Student: A phenylalanine amid leucines and isoleucines marks the site on our target, the UPF0758 domain-containing protein from Staphylococcus chromogenes.

The target is MPRIKDLSPDEMPKERLLQNGAKSLSNTELIAILINTGSKGYSSIDIASRLLSYSQGLQSLKDLSLQELLSFDGIGQSKSTTLLAAFEIAHRINARTTSTQLVPIKNLIKLLKCFIMS

The starting minibinder is SPEEEENIVEQGFITAFAIQLKEESPEAAMEFLNLLEDKYDELAAKGLTISQIIEKVFELGLELYVILMDREKARKAAQ

Computed backbone of the complex, before any changes:
């Protein structure tokens, strides 16, 4: 059985999320999880920090274009599409102004299965 | 509400994990989603948090376990 504490710096934010919940994580750590792994000598946390510094916060980060994301060292097509997809899903969830019903987990799972198969 | 806010965070976590697993193995991502779909209602009814449910899904998903072990091996080999 692997020891989570022995994971690379790229895996530590994921372990923290699993143990303490997402509310315990900084915006940098949350973005680092989406970036997943480091690249070109930068850790995922380093890349996330540079993105958030460039955008001057999470609200502006969600508005970056694909081309703007691709301009960052260590962010290729895979990382940029992951970020854009995550922001779009969050937008659709938040755009529902309903307090009457949460988006069912099974609907989210179905959407993600479609994404995986494409 | 705090419950609605936690569910939004929960969905973001599930999305992030599934997308990241796809980069390692689309089969592992699909297995994660299939197991989560099968077990979520049962485990949530038992009072497990999303973190506990995901940990249980990893225990049930041999493919996911192998991916975690391979990441550790790759990390050590890169040092």
């Amino acid at each position: 059985m692997p020891r989570i504490k022995d994971l690379s710096p790229d895996e530590m934010p994921k372990e923290r999320l699993l143990q303490n919940g997402a509310k315990s994580l900084s915006n940098t750590e949350l973005i680092a999880i989406l970036i997943n792994t480091g690249s070109k000598g930068y850790s995922s946390i380093d890349i996330a920090s540079r993105l958030l510094s460039y955008s001057q916060g999470l609200q502006s980060l969600k508005d970056l274009s694909l081309q703007e994301l691709l301009s960052f060292d260590g962010i290729g097509q895979s990382k940029s599409t992951t970020l854009l997809a995550a922001f779009e899903i969050a937008h659709r969830i938040n755009a529902r102004t309903t307090s009457t019903q949460l988006v069912p987990i099974k609907n989210l799972i179905k959407l993600l299965k479609c994404f995986i198969m494409s | 509400s705090p419950e609605e806010e936690e569910n939004i965070v929960e969905q973001g976590f599930i999305t992030a994990f599934a997308i990241q697993l796809k980069e390692e193995s689309p089969e592992a991502a699909m297995e994660f989603l299939n197991l989560l779909e099968d077990k979520y209602d049962e485990l949530a009814a038992k009072g497990l948090t999303i973190s506990q449910i995901i940990e249980k899904v990893f225990e049930l998903g041999l493919e996911l376990y192998v991916i975690l072990m391979d990441r550790e091996k790759a990390r050590k080999a890169a040092q």

Tutor: That is target F87, in a mostly helical site. The starting binder cannot be placed on it with confidence. All structures and binding effects here are computed predictions, not laboratory measurements.

Student: What do the binder mutations K22I in helix 1 and Y65F and E72K in helix 3 do?

Tutor: The variant ranks about the same, so the start remains our baseline. Neither has a reliable pose, leaving no contacts to interpret.

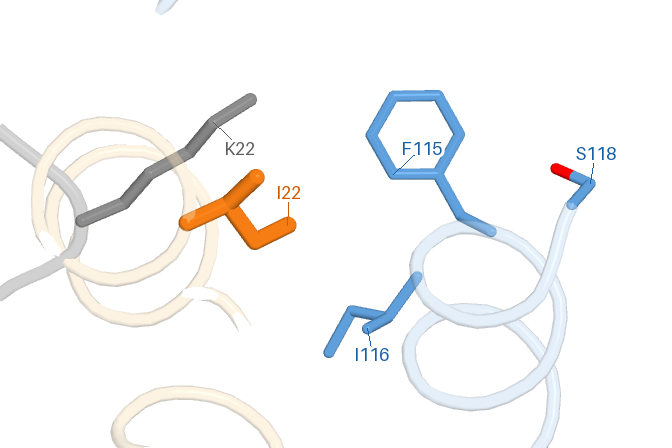
Binder K22I, old side chain gray and new orange, with target F115, I116 and S118 in blue. Only one of the repeated predictions is pictured each time, with dashes for its possible hydrogen bonds; some don't hold up in repeat predictions, and the text doesn't count them.

Student: And V9I in helix 1 with I50E in helix 3?

Tutor: The pair is predicted to strengthen binding and becomes the baseline. A pose emerges, with binder I9 against target L58 and Q59. Binder E50 rests on target P104 and hydrogen-bonds to the target's I105 backbone. Extra nonpolar bulk or the new hydrogen-bond acceptor could be responsible.

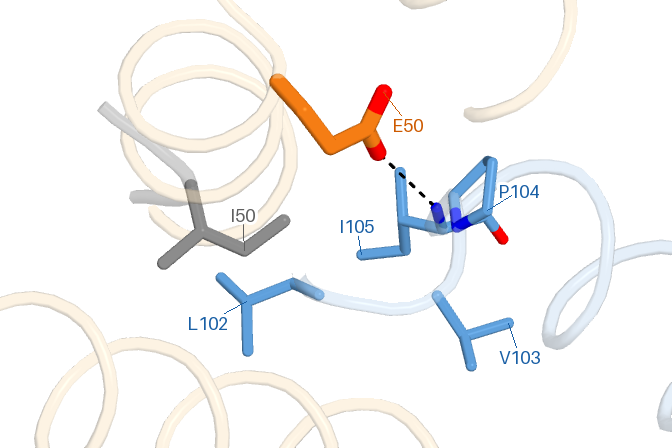
I50E with target L102, V103, P104 and I105, the old binder laid onto the new pose.

Student: What about F13L and A18Q, both in helix 1?

Tutor: This variant ranks lower. Binder F13 nestles against target L30, I31 and L34, whereas leucine only grazes L30 and L34, perhaps underfilling that hydrophobic patch. Binder Q18 keeps target L112 and adds I116, but brings a polar amide to greasy neighbours.

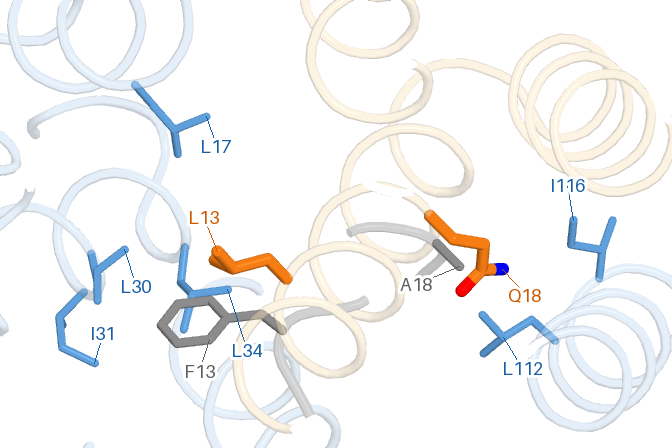
F13L and A18Q with target L30, I31, L34, L112 and I116.

Student: How about F17V, with A29L in helix 2?

Tutor: Predicted binding weakens. Binder F17 lies against target L34, which the shorter valine hardly reaches. Binder position 29 meets target I116 either way, so the missing ring seems the likelier cause.

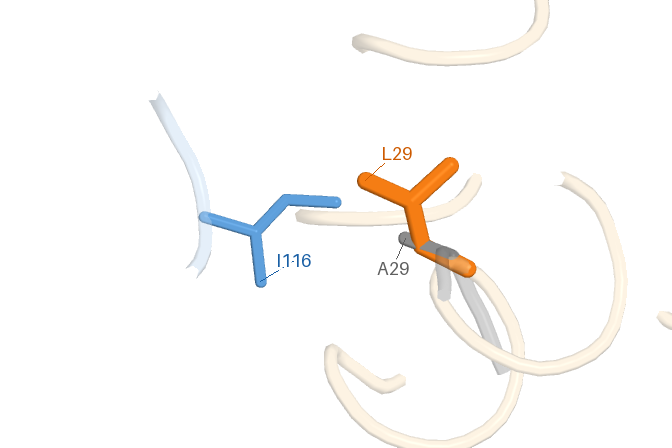
A29L with target I116.

Student: What follows from I9R and, in helix 3, E59Q?

Tutor: The ranking hardly moves, and the baseline stays. Binder position 9 lets go of target L58 and Q59, and binder position 59 leaves target A22. The contacts don't explain why this costs so little.

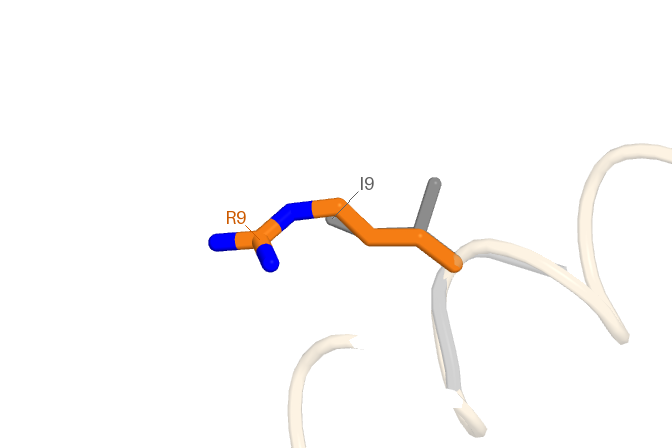
I9R, with the old binder laid onto the new pose.

Student: And F17Y with L33V in helix 2?

Tutor: Predicted binding is about unchanged, so neither is kept. The ring at binder 17 trades target L34 for I33, while binder V33 retains target I109, L112 and K113 and adds I116. Keeping an aromatic and an aliphatic side chain may explain the tolerance.

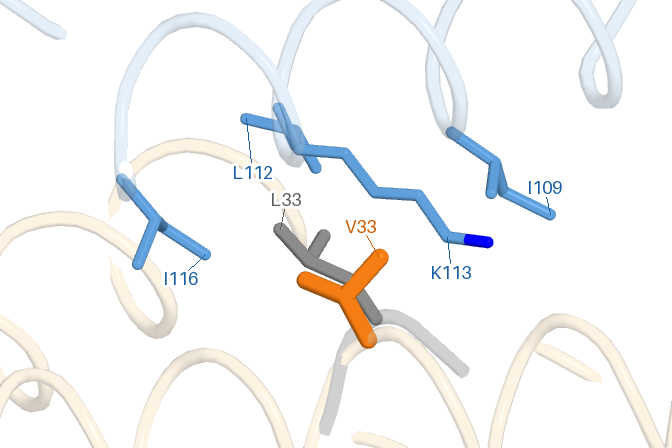
L33V with target I109, L112, K113 and I116.

Student: What of E23L in helix 1 and L62Y in helix 3?

Tutor: They rank level with the baseline, which stands. Binder position 23 swaps its hydrogen bond to target S78 for packing. Binder position 62 moves from target L17, A22, L30 and I33 to K14 and L18. Gains and losses may cancel.

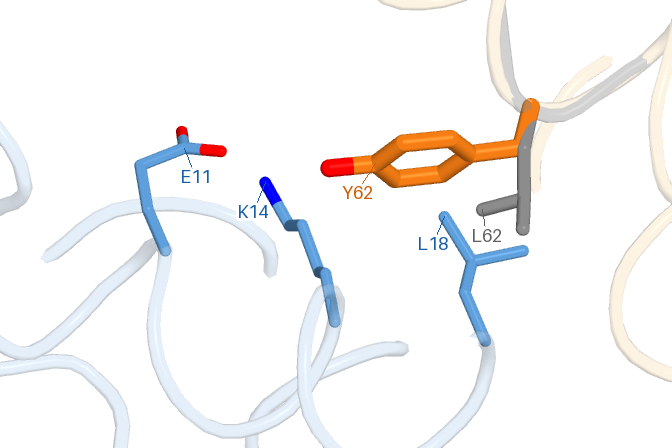
L62Y with target E11, K14 and L18, the old binder laid onto the new pose.

Student: How do E4D and K73L, near the binder's ends, fare?

Tutor: The variant is predicted to bind more tightly, and both carry forward. Their own contacts don't say why: binder position 4 still meets target L102, and position 73 still brushes target N36. New hydrophobic packing along helix 3 may help, with binder V66 on target I33 and binder I67 on target L18.

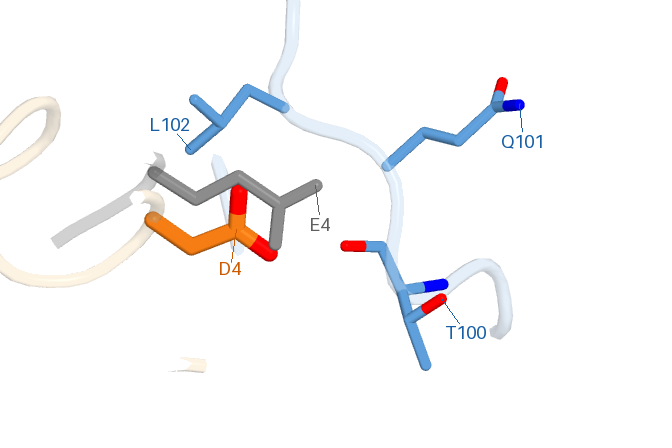
E4D with target T100, Q101 and L102.

Student: Suppose helix 2 takes L33A, N34D and Y40F?

Tutor: It ranks much the same, and none is retained. Binder A33 loses target I109 and L112 but keeps K113. Binder D34 turns a hydrogen bond with that lysine into a salt bridge, possibly compensating. Binder F40 sits on target I105 and K106, as the tyrosine does.

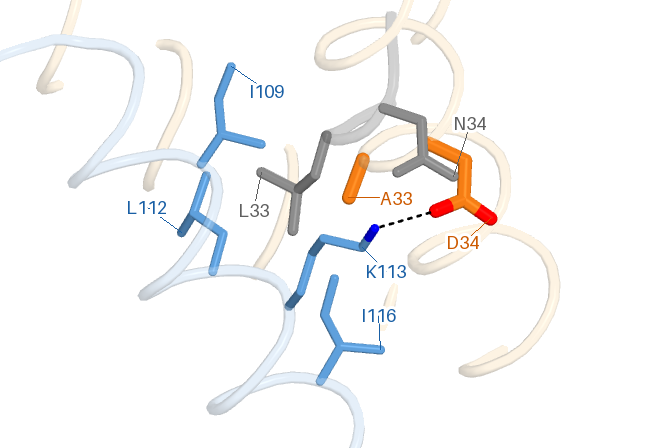
L33A and N34D with target I109, L112, K113 and I116.

Student: And Y40F with Q11L in helix 1 and K56E in helix 3?

Tutor: Together they are predicted to strengthen binding greatly, giving a new baseline. Binder L11 gives up glutamine's hydrogen bond to target N94, keeps I105 and L108, and adds A90, a nonpolar setting that plausibly suits leucine. Binder F40 adds target V103. Binder E56 skims target K23, where the old lysine has no steady partner. Elsewhere, binder E5 and E6 gain contacts with target K62 and Q59, respectively. No single mutation can claim the credit.

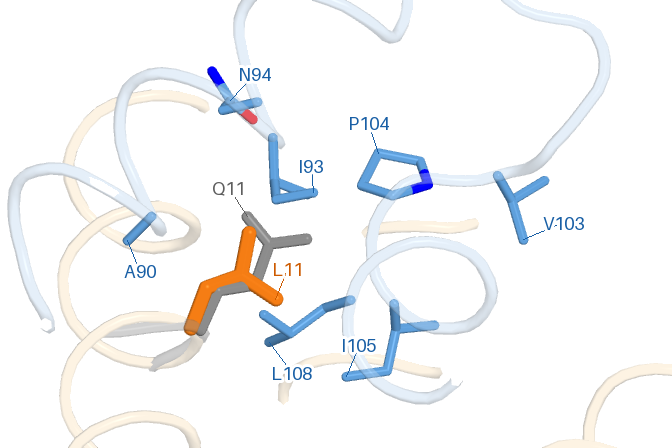
Q11L with target A90, N94, I105 and L108.

Student: What happens with E5Y in helix 1 and E37W in helix 2?

Tutor: The variant ranks far lower and has no trustworthy pose. In the baseline, binder E5 forms a salt bridge with target K62, and binder E37 with target K106 and K113. Neutral aromatics cannot replace that charge pairing, which may be the trouble.

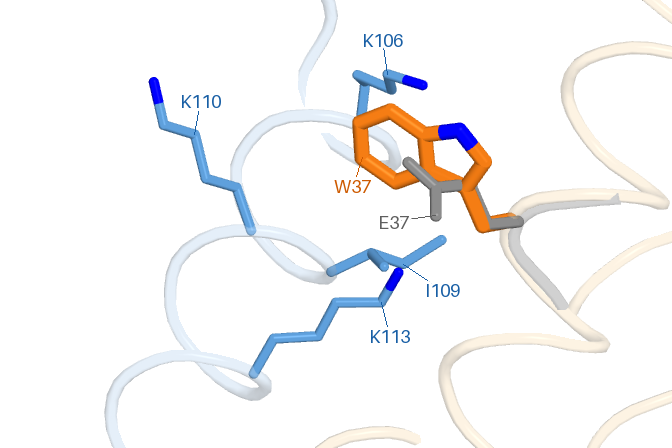
E37W with target K106, I109 and K113, the variant laid onto the earlier pose.

Student: And A18V with E56S?

Tutor: Predicted binding is much weaker. Binder V18 presses on target L112 and I116, which alanine only brushes, and binder S56 loses the faint touch on target K23. Binder E5 also loses its salt bridge. Both larger residues at binder 18 accompany a decline, so space may be tight there, though neither comes alone.

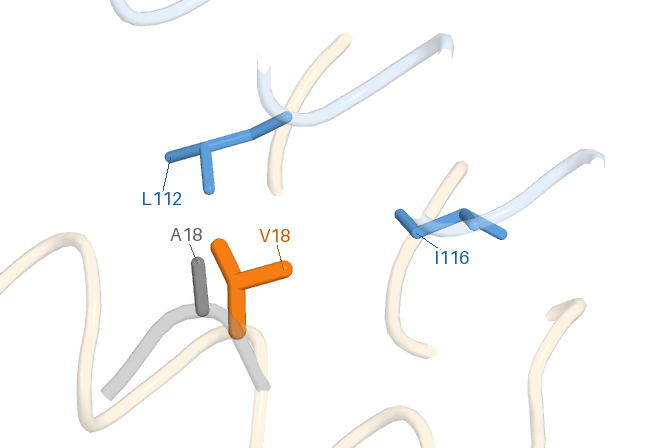
A18V with target L112 and I116.

Student: What if E37W is paired with its neighbour L36K?

Tutor: That ranks far lower, with no dependable placement. Binder L36 lightly touches target I109 in the baseline. Adding a positive charge while removing binder E37 probably suits the nearby target lysines poorly. E37W is common to both variants that lose the pose, which is suggestive but not proof.

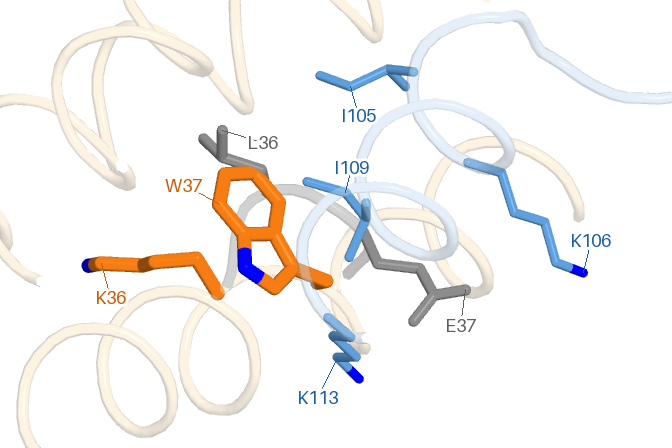
E37W and L36K with target I105, K106, I109 and K113.

Student: How about L11F and F13M?

Tutor: The variant is predicted to bind far more weakly. Binder F11 holds target I105 and L108 but loses A90. The baseline's F13 spans target L30, I31, L34, L58, L61 and F87, while methionine reaches only L30 and L34. Shape seems to matter as well as hydrophobicity.

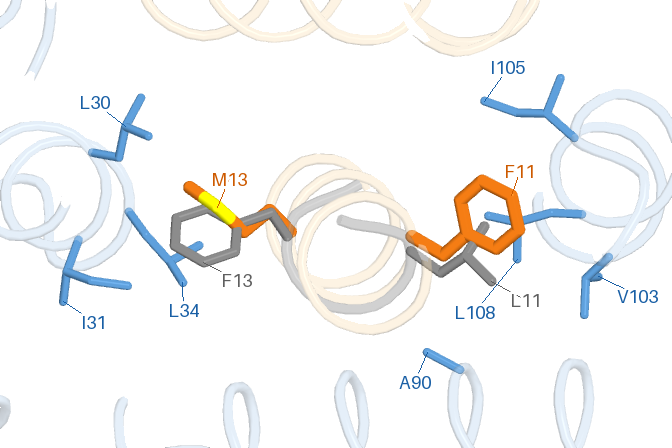
L11F and F13M with target L30, I31, L34, A90, I105 and L108.

Student: And G12W with F13I?

Tutor: These are predicted to weaken binding sharply, and the pose shifts. Binder G12 just meets target A86, F87 and A90; tryptophan leans on A90 and may push the helix away. Binder I13 merely grazes target L17 and L30, giving up the ring's broad packing.

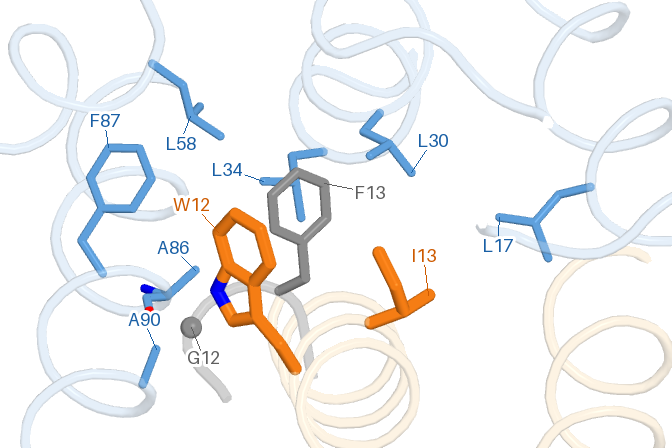
F13I and G12W with target L17, L30, A86, F87 and A90.

Student: What about F58S and D70Q in helix 3?

Tutor: They rank far lower. Binder S58 loses a light contact with target L30, and binder Q70 removes a like-charge approach to target E11, which ought to help. These contacts don't explain the drop; perhaps F58 supports the binder's own fold.

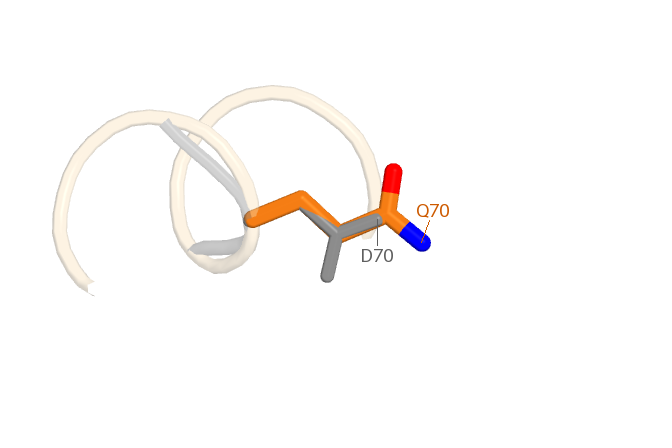
D70Q, with the old binder laid onto the new pose.

Student: And D4Q, M30F and Y65M, one in each helix?

Tutor: Predicted binding weakens greatly, and the pose becomes uncertain. In the baseline, binder D4 brushes target N94, binder M30 lies across target K113, I116 and M117, and binder Y65 meets target I33. A rigid ring may not fit where flexible methionine does, but any of the mutations could contribute.

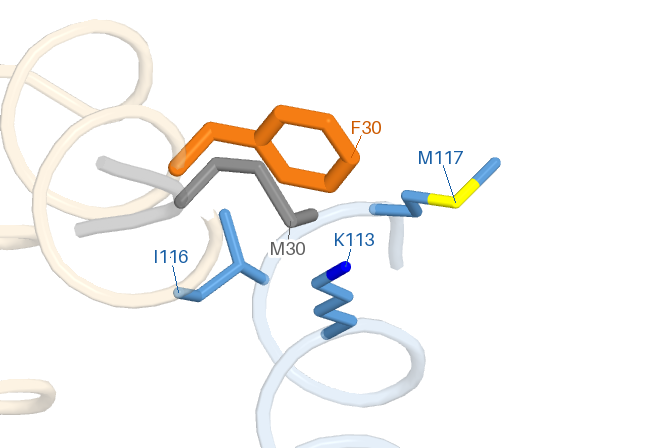
M30F with target K113, I116 and M117.

Student: Which design comes out best?

Tutor: The one carrying E4D, V9I, Q11L, Y40F, I50E, K56E and K73L. It ranks far higher than the start and has a confidently predicted interface.

Its sequence is SPEDEENIIELGFITAFAIQLKEESPEAAMEFLNLLEDKFDELAAKGLTESQIIEEVFELGLELYVILMDRELARKAAQ

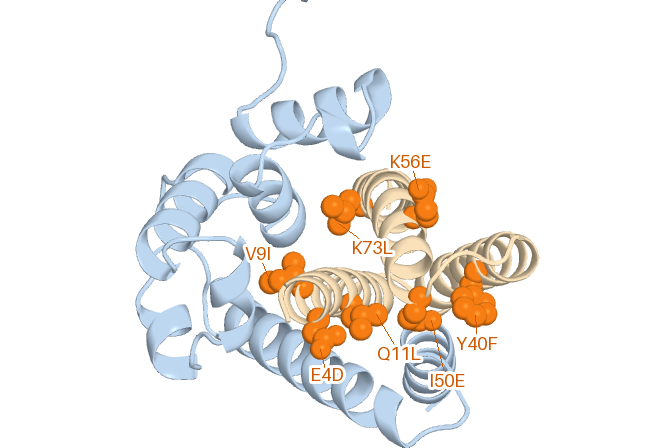
The whole final complex, target pale blue and binder pale orange, with side chains that differ from the start as orange spheres.

Student: So what does this target want from a binder?

Tutor: The predictions favor a closely fitted hydrophobic face on helix 1: phenylalanine at binder 13 for the patch around target L30, L34 and F87, leucine at 11 for target A90, I105 and L108, and an aromatic at 17. Binder M30 and F40 extend the packing along helix 2, as L62 and V66 do along helix 3.

They also favor acids facing the target's lysines: binder E5 at target K62, binder E37 at target K106 and K113, and binder D41 at target K106. Because the mutations come in groups, these preferences are inferences. On that footing, avoid replacing binder F13 or E37, enlarging binder G12 or A18, and shrinking binder F17 or F58.